# Designing a minibinder for a putative tRNA methyltransferase

A tryptophan near the target's N-terminus offers a broad aromatic surface, flanked by prolines and charged residues. The target is a putative tRNA (cytidine(34)-2'-O)-methyltransferase, and the binder is a 67-residue miniprotein that meets it with a helix and three strands. All structures and effects here come from a prediction model, and real binding may differ.

Target sequence: MSETPDPRTDWRPHVADPAARPPSTLPHVVFFEPRIPGNTGNAIRLAAVTGARLHLVEPLGFDLDEPKLRRAGLDYHDLASVEVHADLDAALATLPGRVFAFTTRATTSFTDVTYRPDDVLLFGPEPTGLPDDVLAHERITDQLKIPMLPGRRSLNLTNAASIAVYEAWRQTGFAGGT

Starting binder: MTLEELFERALKDFEIRYLASGKYQLIFAEPAGPYDPETDDSADFNFIAVDKETHQLILFEAEVRVN

Backbone model:
């Protein structure tokens, strides 16, 4: 059966250019192999509104069968602060700063760190969190947790990233923000 | 037509035009603005994909017409 393009749909591609993004005072955020497209979309919005620089490490998950009809507002400029990397080593080769891995197994609170613009906040995939070989990676400076009540399930990936980004931003006095 | 029906039209067309080659991985898609089925003859969507060779993000803006 022949499949042909639908003339009722017009497409305009725009290649994102991370170099066009203004400099940021906030740490980099790295999602290691994110599985849920909604979390990735929300993280792109987080990066757009805060200036945090988002990095996605492949493979990326997606769900094309669910309409995302209530989300609006991303444009070409919002993607400038987002990069994709083939693997973790490729991402970290571009990110020379301290690397903080977020895991519920950590004992150091995320608020115990005074963040720097070149810091890297590393978060794991939704189903499993960061695997042990990533947590053992030589580039990891420390492991951090976001405190929770005892016995509770882990935070949603993008909620965790948002909390961490806003703590770093708070430390600057919300520089550049209104 | 509902926004969901127009989205499915766009998604099917995106698969034919871009995904079939294997060059791109779609990350997510969303409406790019409001749509009133009583007055509008088209809806806009943003499809965000990765070029698997270059690892660049690409925003594919779509205008999807009712007719």
């Amino acid at each position: 059966m022949s499949e042909t393009p639908d003339p009722r749909t017009d497409w305009r591609p725009h290649v994102a250019d991370p170099a066009a993004r203004p400099p940021s005072t906030l740490p980099h955020v790295v999602f290691f192999e994110p599985r849920i497209p909604g979390n990735t979309g929300n993280a792109i919005r987080l990066a757009a509104v805060t200036g945090a620089r988002l990095h996605l490490v492949e493979p990326l998950g997606f769900d094309l069968d669910e309409p995302k009809l209530r989300r609006a507002g991303l444009d070409y400029h919002d993607l400038a602060s987002v990069e994709v990397h083939a693997d973790l080593d490729a991402a970290l080769a571009t990110l020379p700063g301290r690397v903080f891995a977020f895991t519920t197994r950590a004992t150091t609170s995320f608020t115990d760190v005074t963040y720097r613009p070149d810091d890297v906040l590393l978060f794991g995939p939704e189903p499993t969190g960061l695997p042990d070989d990533v947590l053992a990676h030589e580039r990891i400076t420390d492991q951090l947790k976001i405190p929770m009540l005892p016995g509770r399930r882990s935070l949603n990936l993008t909620n965790a990233a948002s909390i961490a980004v806003y703590e770093a931003w708070r430390q600057t006095g919300f520089a550049g923000g209104t | 037509m509902t926004l969901e029906e127009l989205f499915e039209r766009a998604l099917k067309d995106f698969e034919i035009r871009y995904l079939a080659s294997g060059k791109y991985q779609l990350i997510f898609a969303e409406p790019a603005g409001p749509y009133d089925p009583e007055t509008d003859d088209s809806a806009d969507f943003n499809f965000i994909a990765v070029d698997k060779e270059t690892h660049q993000l690409i925003l594919f803006e779509a205008e999807v017409r009712v007719n």

The tryptophan is the target's W11. Each round edits the binder and compares the result with the incumbent, the best design so far.

## The N-terminal segment and the rim of the site

What follows from R17->L + N67->D? On the binder's helix, R17 lies against target P5 and W11 and hydrogen-bonds to the backbone of D6, while loop residue N67 grazes target R8. The pair is predicted to strengthen binding and enters the incumbent. L17 keeps the ring contacts without the hydrogen bond, and D67 still only grazes R8. Binder E61 gains a salt bridge to target R12, which may help, but neither edit can take the credit alone.

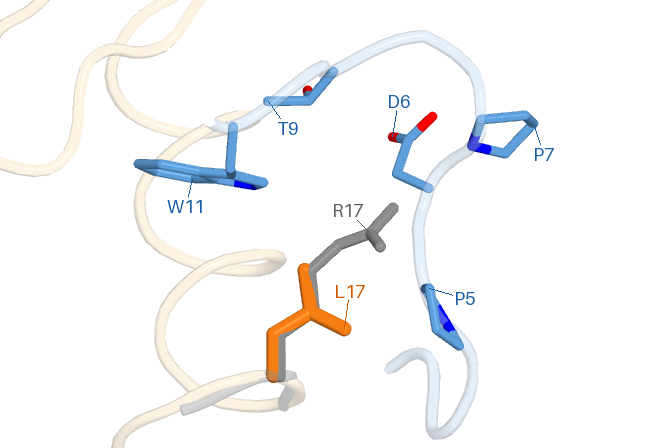
R17->L beside target P5, D6 and W11, with the old side chain gray, the new one orange and target residues blue. In every panel, a dashed line is a polar contact in that particular model; the text counts only contacts that most of the models share.

How does E4->S + F60->Q fare? The binder's helical E4 rests on target L69, and F60, in its third strand, covers W11 and P13. Predicted binding weakens sharply. S4 merely brushes target E66. Q60 reaches the same rings as before, but binder A10 and Y18 lose W11, suggesting that an amide supports this nonpolar cluster less well than a phenyl ring.

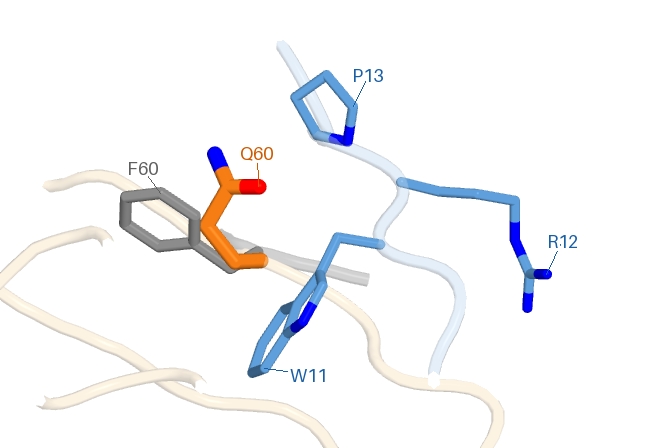
F60->Q with target W11, R12 and P13.

What does H55->R do? Binder H55, in the third strand, hydrogen-bonds to target E58 and touches V84 and A86. The edit is predicted to strengthen binding and is kept. R55 forms a salt bridge with E58 and extends its packing to H85. Arginine probably suits the spot because it combines a dependable positive charge with a long stem that can lie along the surface.

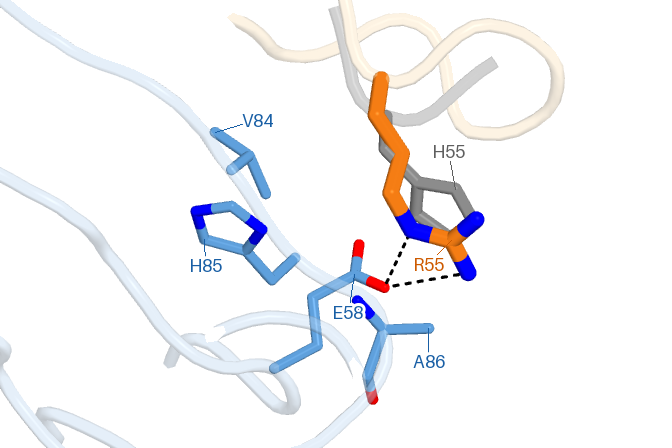
H55->R with target E58, V84, H85 and A86.

Does L11->N matter? The binder's helical L11 has only a glancing contact with target L64. The change is predicted to weaken binding greatly, and the model cannot place the variant with confidence. So small a contact does not explain this. Asparagine is polar and a poor helix former, so it may unsettle the binder's own fold.

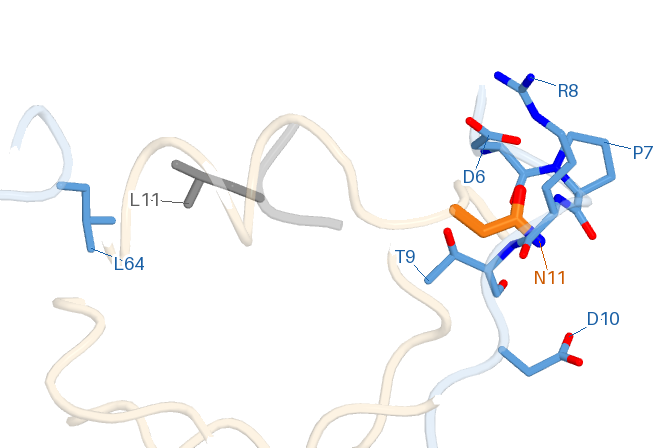
L11->N, laid onto the earlier design's pose, with target D6 to D10 and L64.

## The binder's first and third strands

What happens with F28->L + P31->I + E63->K? In the binder's first strand, F28 contacts target P37, G38, G41, A72 and L74, and P31 touches L69 and R71. Third-strand E63 pairs with the backbone of target D10, bringing like charges close. Together the edits are predicted to strengthen binding, and all are carried forward.

L28 makes only light contact, while I31 gains a backbone hydrogen bond with target R70, plausibly helped by the amide hydrogen that proline lacks. K63 keeps the pairing and removes the repulsion. Either gain could be responsible, and the leucine may simply be tolerated.

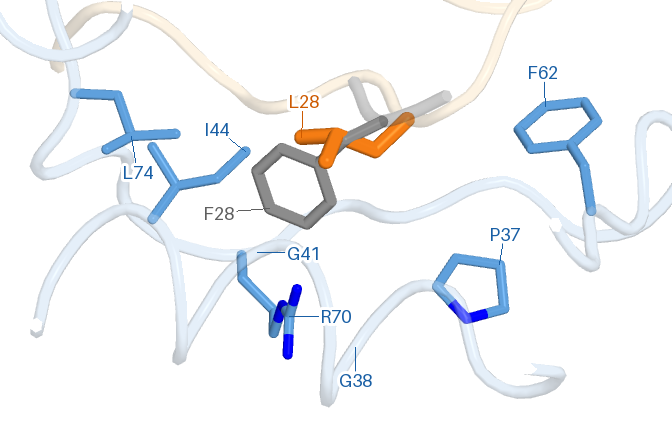
F28->L with target P37, G38, G41 and L74.

Where does I16->H + R55->V + E61->Y lead? Binder I16, on the helix, rests on target E3, T4 and P5. R55 bridges to target E58, and third-strand E61 bridges to R12 and hydrogen-bonds to H14. The model predicts much weaker binding. H16 only skims target M1, V55 loses E58, and Y61 retains its backbone pairing but neither polar side-chain interaction. Losing both salt bridges along with the helix packing is a likely cause.

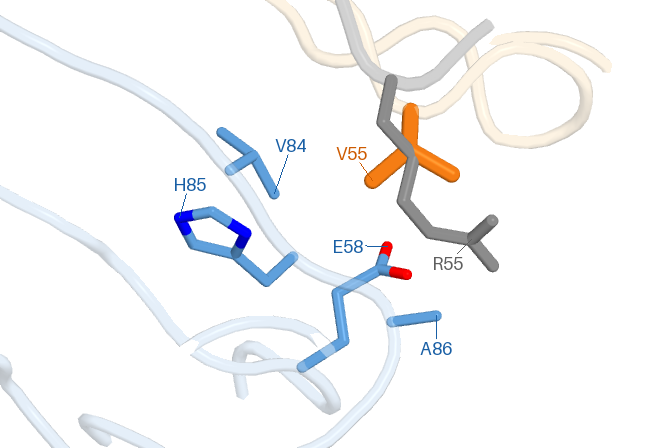
R55->V with target E58, V84, H85 and A86.

## Around target P5, R12 and R70

What if L17->R restores the starting residue? Binder L17 sits on target P5 and W11. Predicted binding is essentially unchanged, so leucine stays. Arginine keeps both contacts and adds hydrogen bonds to the backbone of target D6 and T9, perhaps gaining little because those groups could otherwise bond to water. In this setting, leucine has no clear advantage of its own.

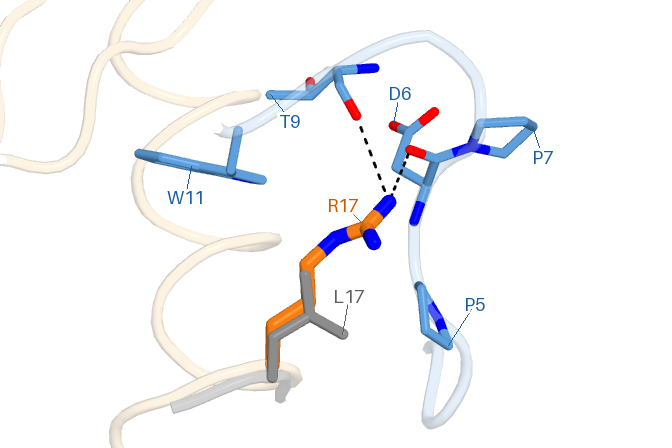
L17->R with target P5, D6, T9 and W11.

What is the effect of E61->D? Binder E61 pairs with target R12 through both backbone and charge, and also reaches H14. Binding is predicted to stay about level, and the incumbent stands. The shorter aspartate loses H14 but preserves both links to R12, which suggests that R12 is the more important partner.

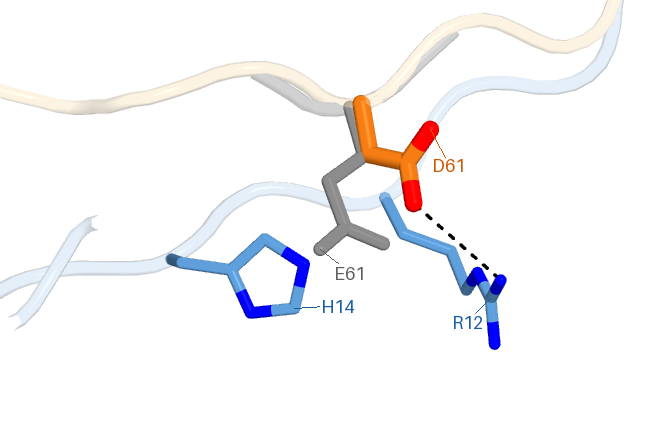
E61->D with target R12 and H14.

And E8->L + I31->V? The binder's helical E8 grazes target P67, while I31 lies against R70 and bonds to its backbone. No appreciable change in binding is predicted, and neither edit is kept. L8 finds no lasting partner. V31 touches target L69 and R70 and makes its backbone bond with A72 instead, so a smaller β-branched residue seems able to serve here.

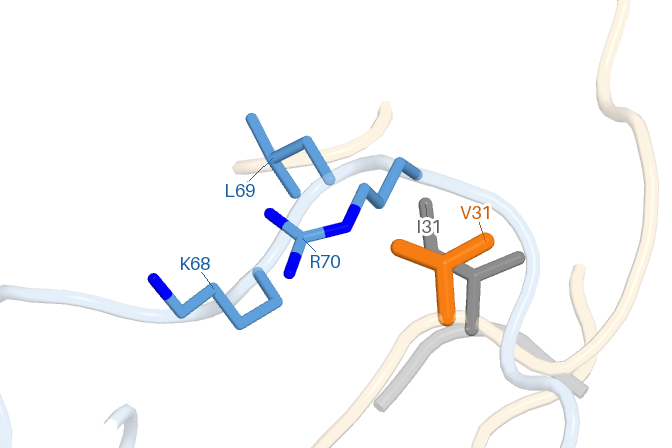
I31->V with target K68, L69 and R70.

How about L17->I + I58->M? Binder L17 spans target P5 and W11, and third-strand I58 touches P13 and V15. Predicted binding again holds steady, leaving the incumbent in place. I17 keeps only P5 and M58 only V15. The lost contacts may be peripheral, particularly as other binder residues still cover W11.

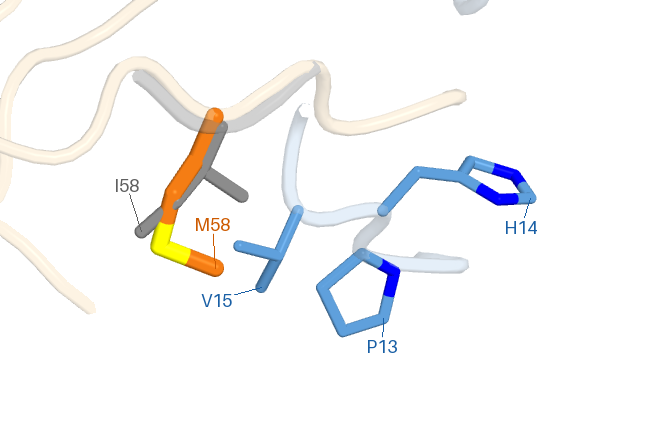
I58->M with target P13, H14 and V15.

## The patch around target L74 and the binder's helix

What comes of A29->V + L59->F? First-strand A29 of the binder lightly meets target K68. In the third strand, L59 pairs with the backbone of target H14 and contacts D75 and Y76. This combination is predicted to strengthen binding and becomes the incumbent.

V29 now packs against target F62, and F59 keeps leucine's contacts while adding packing on H14, L74 and L79. Binder E30 also switches its salt bridge from target R45 to R70. Fuller nonpolar packing probably explains the gain, although the two edits' shares are unknown.

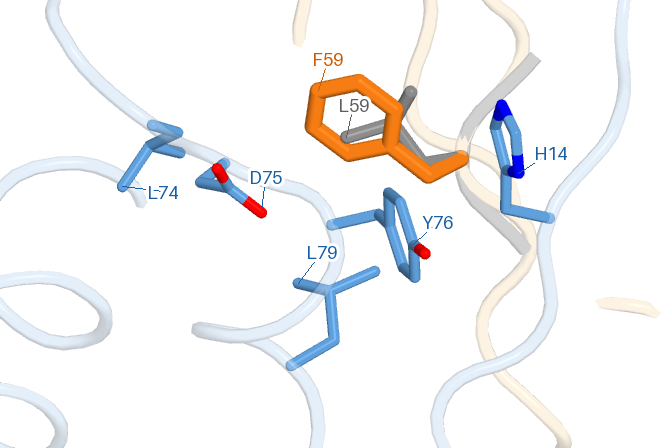
L59->F with target H14, L74, D75, Y76 and L79.

What does F7->L + L17->Y bring? On the binder's helix, F7 covers target P67 and L69, and L17 covers P5 and W11. The pair is predicted to weaken binding. L7 no longer reaches P67, and Y17 shifts to T4 and P5. I17 also lost W11 with no evident net cost, so suspicion falls on the smaller residue at 7 or on tyrosine's bulk.

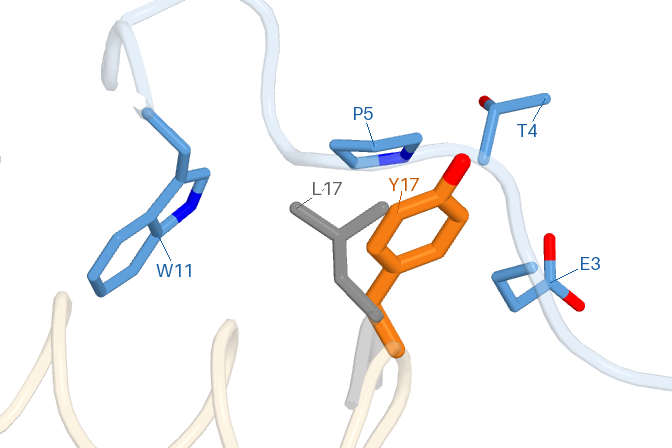
L17->Y with target E3, T4, P5 and W11.

How does the interface respond to F14->H + E30->Y + F59->Y? The binder's helical F14 touches target W11, first-strand E30 bridges to R70, and F59 occupies the patch around L74. A steep loss of binding strength is predicted. Binder H14 still meets W11, and both tyrosines hydrogen-bond to the backbone of target L74, but the salt bridge to R70 is gone. The new bonds may not repay that loss and the added polarity where phenylalanines sat.

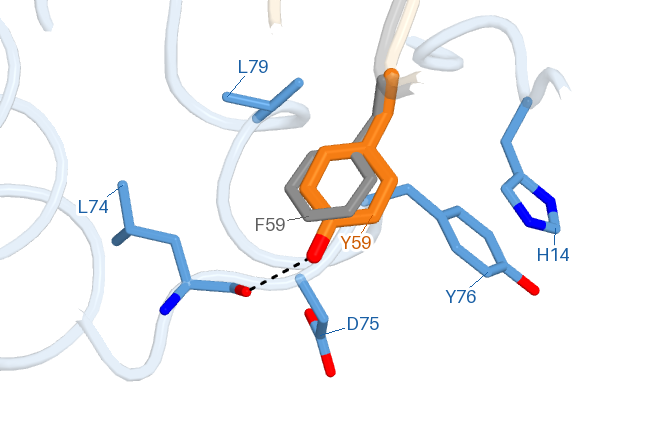
F59->Y with target H14, L74, D75, Y76 and L79.

What about A10->I + V29->E? Binder A10 faces target W11 from the helix, and V29 rests on F62. These edits are predicted to weaken binding considerably. I10 touches target T9 as well as W11, while E29 leaves F62 for P67, and binder L26 loses F62 too. A carboxylate probably fits this nonpolar area poorly, and isoleucine may crowd the helix against the tryptophan.

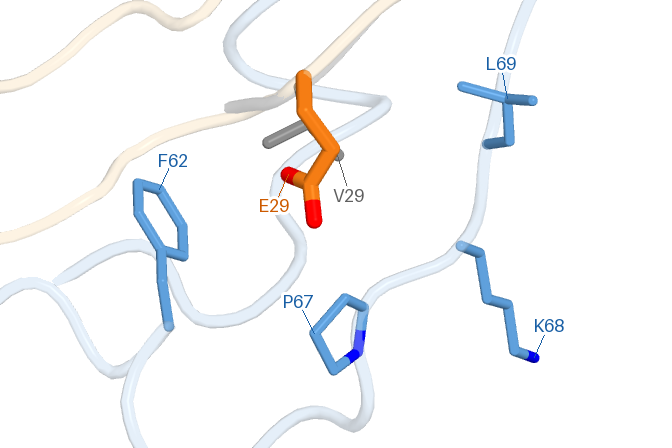
V29->E with target F62, P67, K68 and L69.

Does D13->E + I27->L + I31->L make a difference? The binder's helical D13 hydrogen-bonds to target W11 and the backbone of D6. In the first strand, I27 touches target L60, and I31 lies along L69, R70 and R71. Though chemically conservative, the edits are predicted to weaken binding severely.

E13 loses the hydrogen bond to W11 and brings its charge near target D6. L27 adds a contact with T40, while L31 gives up its packing and moves its backbone bond to A72. V31 made the same bond shift with no apparent penalty, so the lost packing and the longer acid are likelier causes.

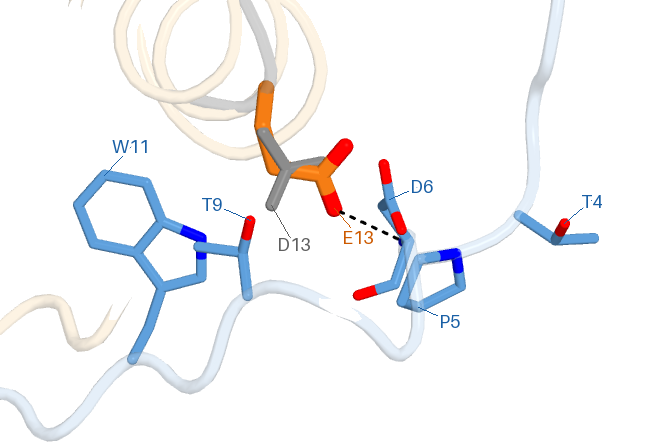
D13->E with target P5, D6, T9 and W11.

## Around target L79 and V82

What does L57->K do? Binder L57, in the third strand, nestles among target L79, V82 and V84. Binding is predicted to be far weaker. K57 abandons that packing, lying against target A80 and hydrogen-bonding to the backbone of A80 and V82. With no acidic partner, its charge seems a poor exchange for leucine's hydrophobic fit.

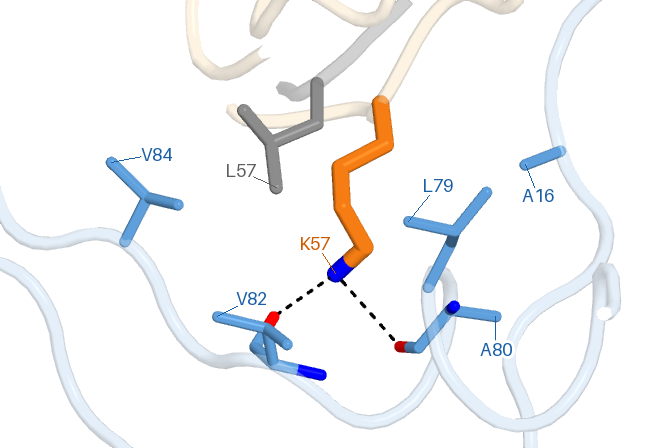
L57->K with target A16, L79, A80, V82 and V84.

## What this target wants from a binder

The best design carries R17->L + F28->L + A29->V + P31->I + H55->R + L59->F + E63->K + N67->D. It is predicted to bind much more strongly than the starting binder, with a confidently modelled interface.

Final binder: MTLEELFERALKDFEILYLASGKYQLILVEIAGPYDPETDDSADFNFIAVDKETRQLIFFEAKVRVD

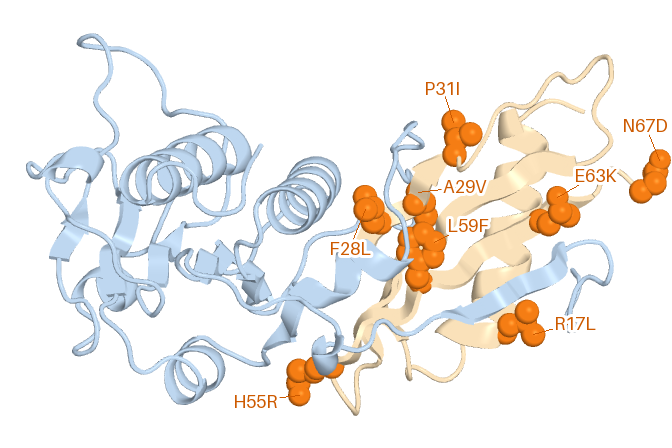
The final complex, with the target pale blue, the binder pale orange and side chains that differ from the start as orange spheres.

The predictions favor a third strand that pairs with the target's backbone from R8 to H14, and a cover for W11 made of binder A10, F14, Y18, F47 and F60, with D13 supplying a hydrogen bond. They also favor nonpolar binder residues at 57 against target L79, V82 and V84, at 59 against the L74 patch, at 29 against F62, and at 7 against P67 and L69. A β-branched residue suits 31.

For charge, they favor arginine at binder 55 opposite target E58, acids at 61 and 30 opposite R12 and R70, and no acid at 63 beside D10. Position 17 accepts leucine or arginine.

The clearest things to avoid are lysine at binder 57 and asparagine at 11. Polar replacements at 14, 29, 59 and 60, or larger residues at 10 and 13, also look unfavorable, though that evidence comes only from combined edits.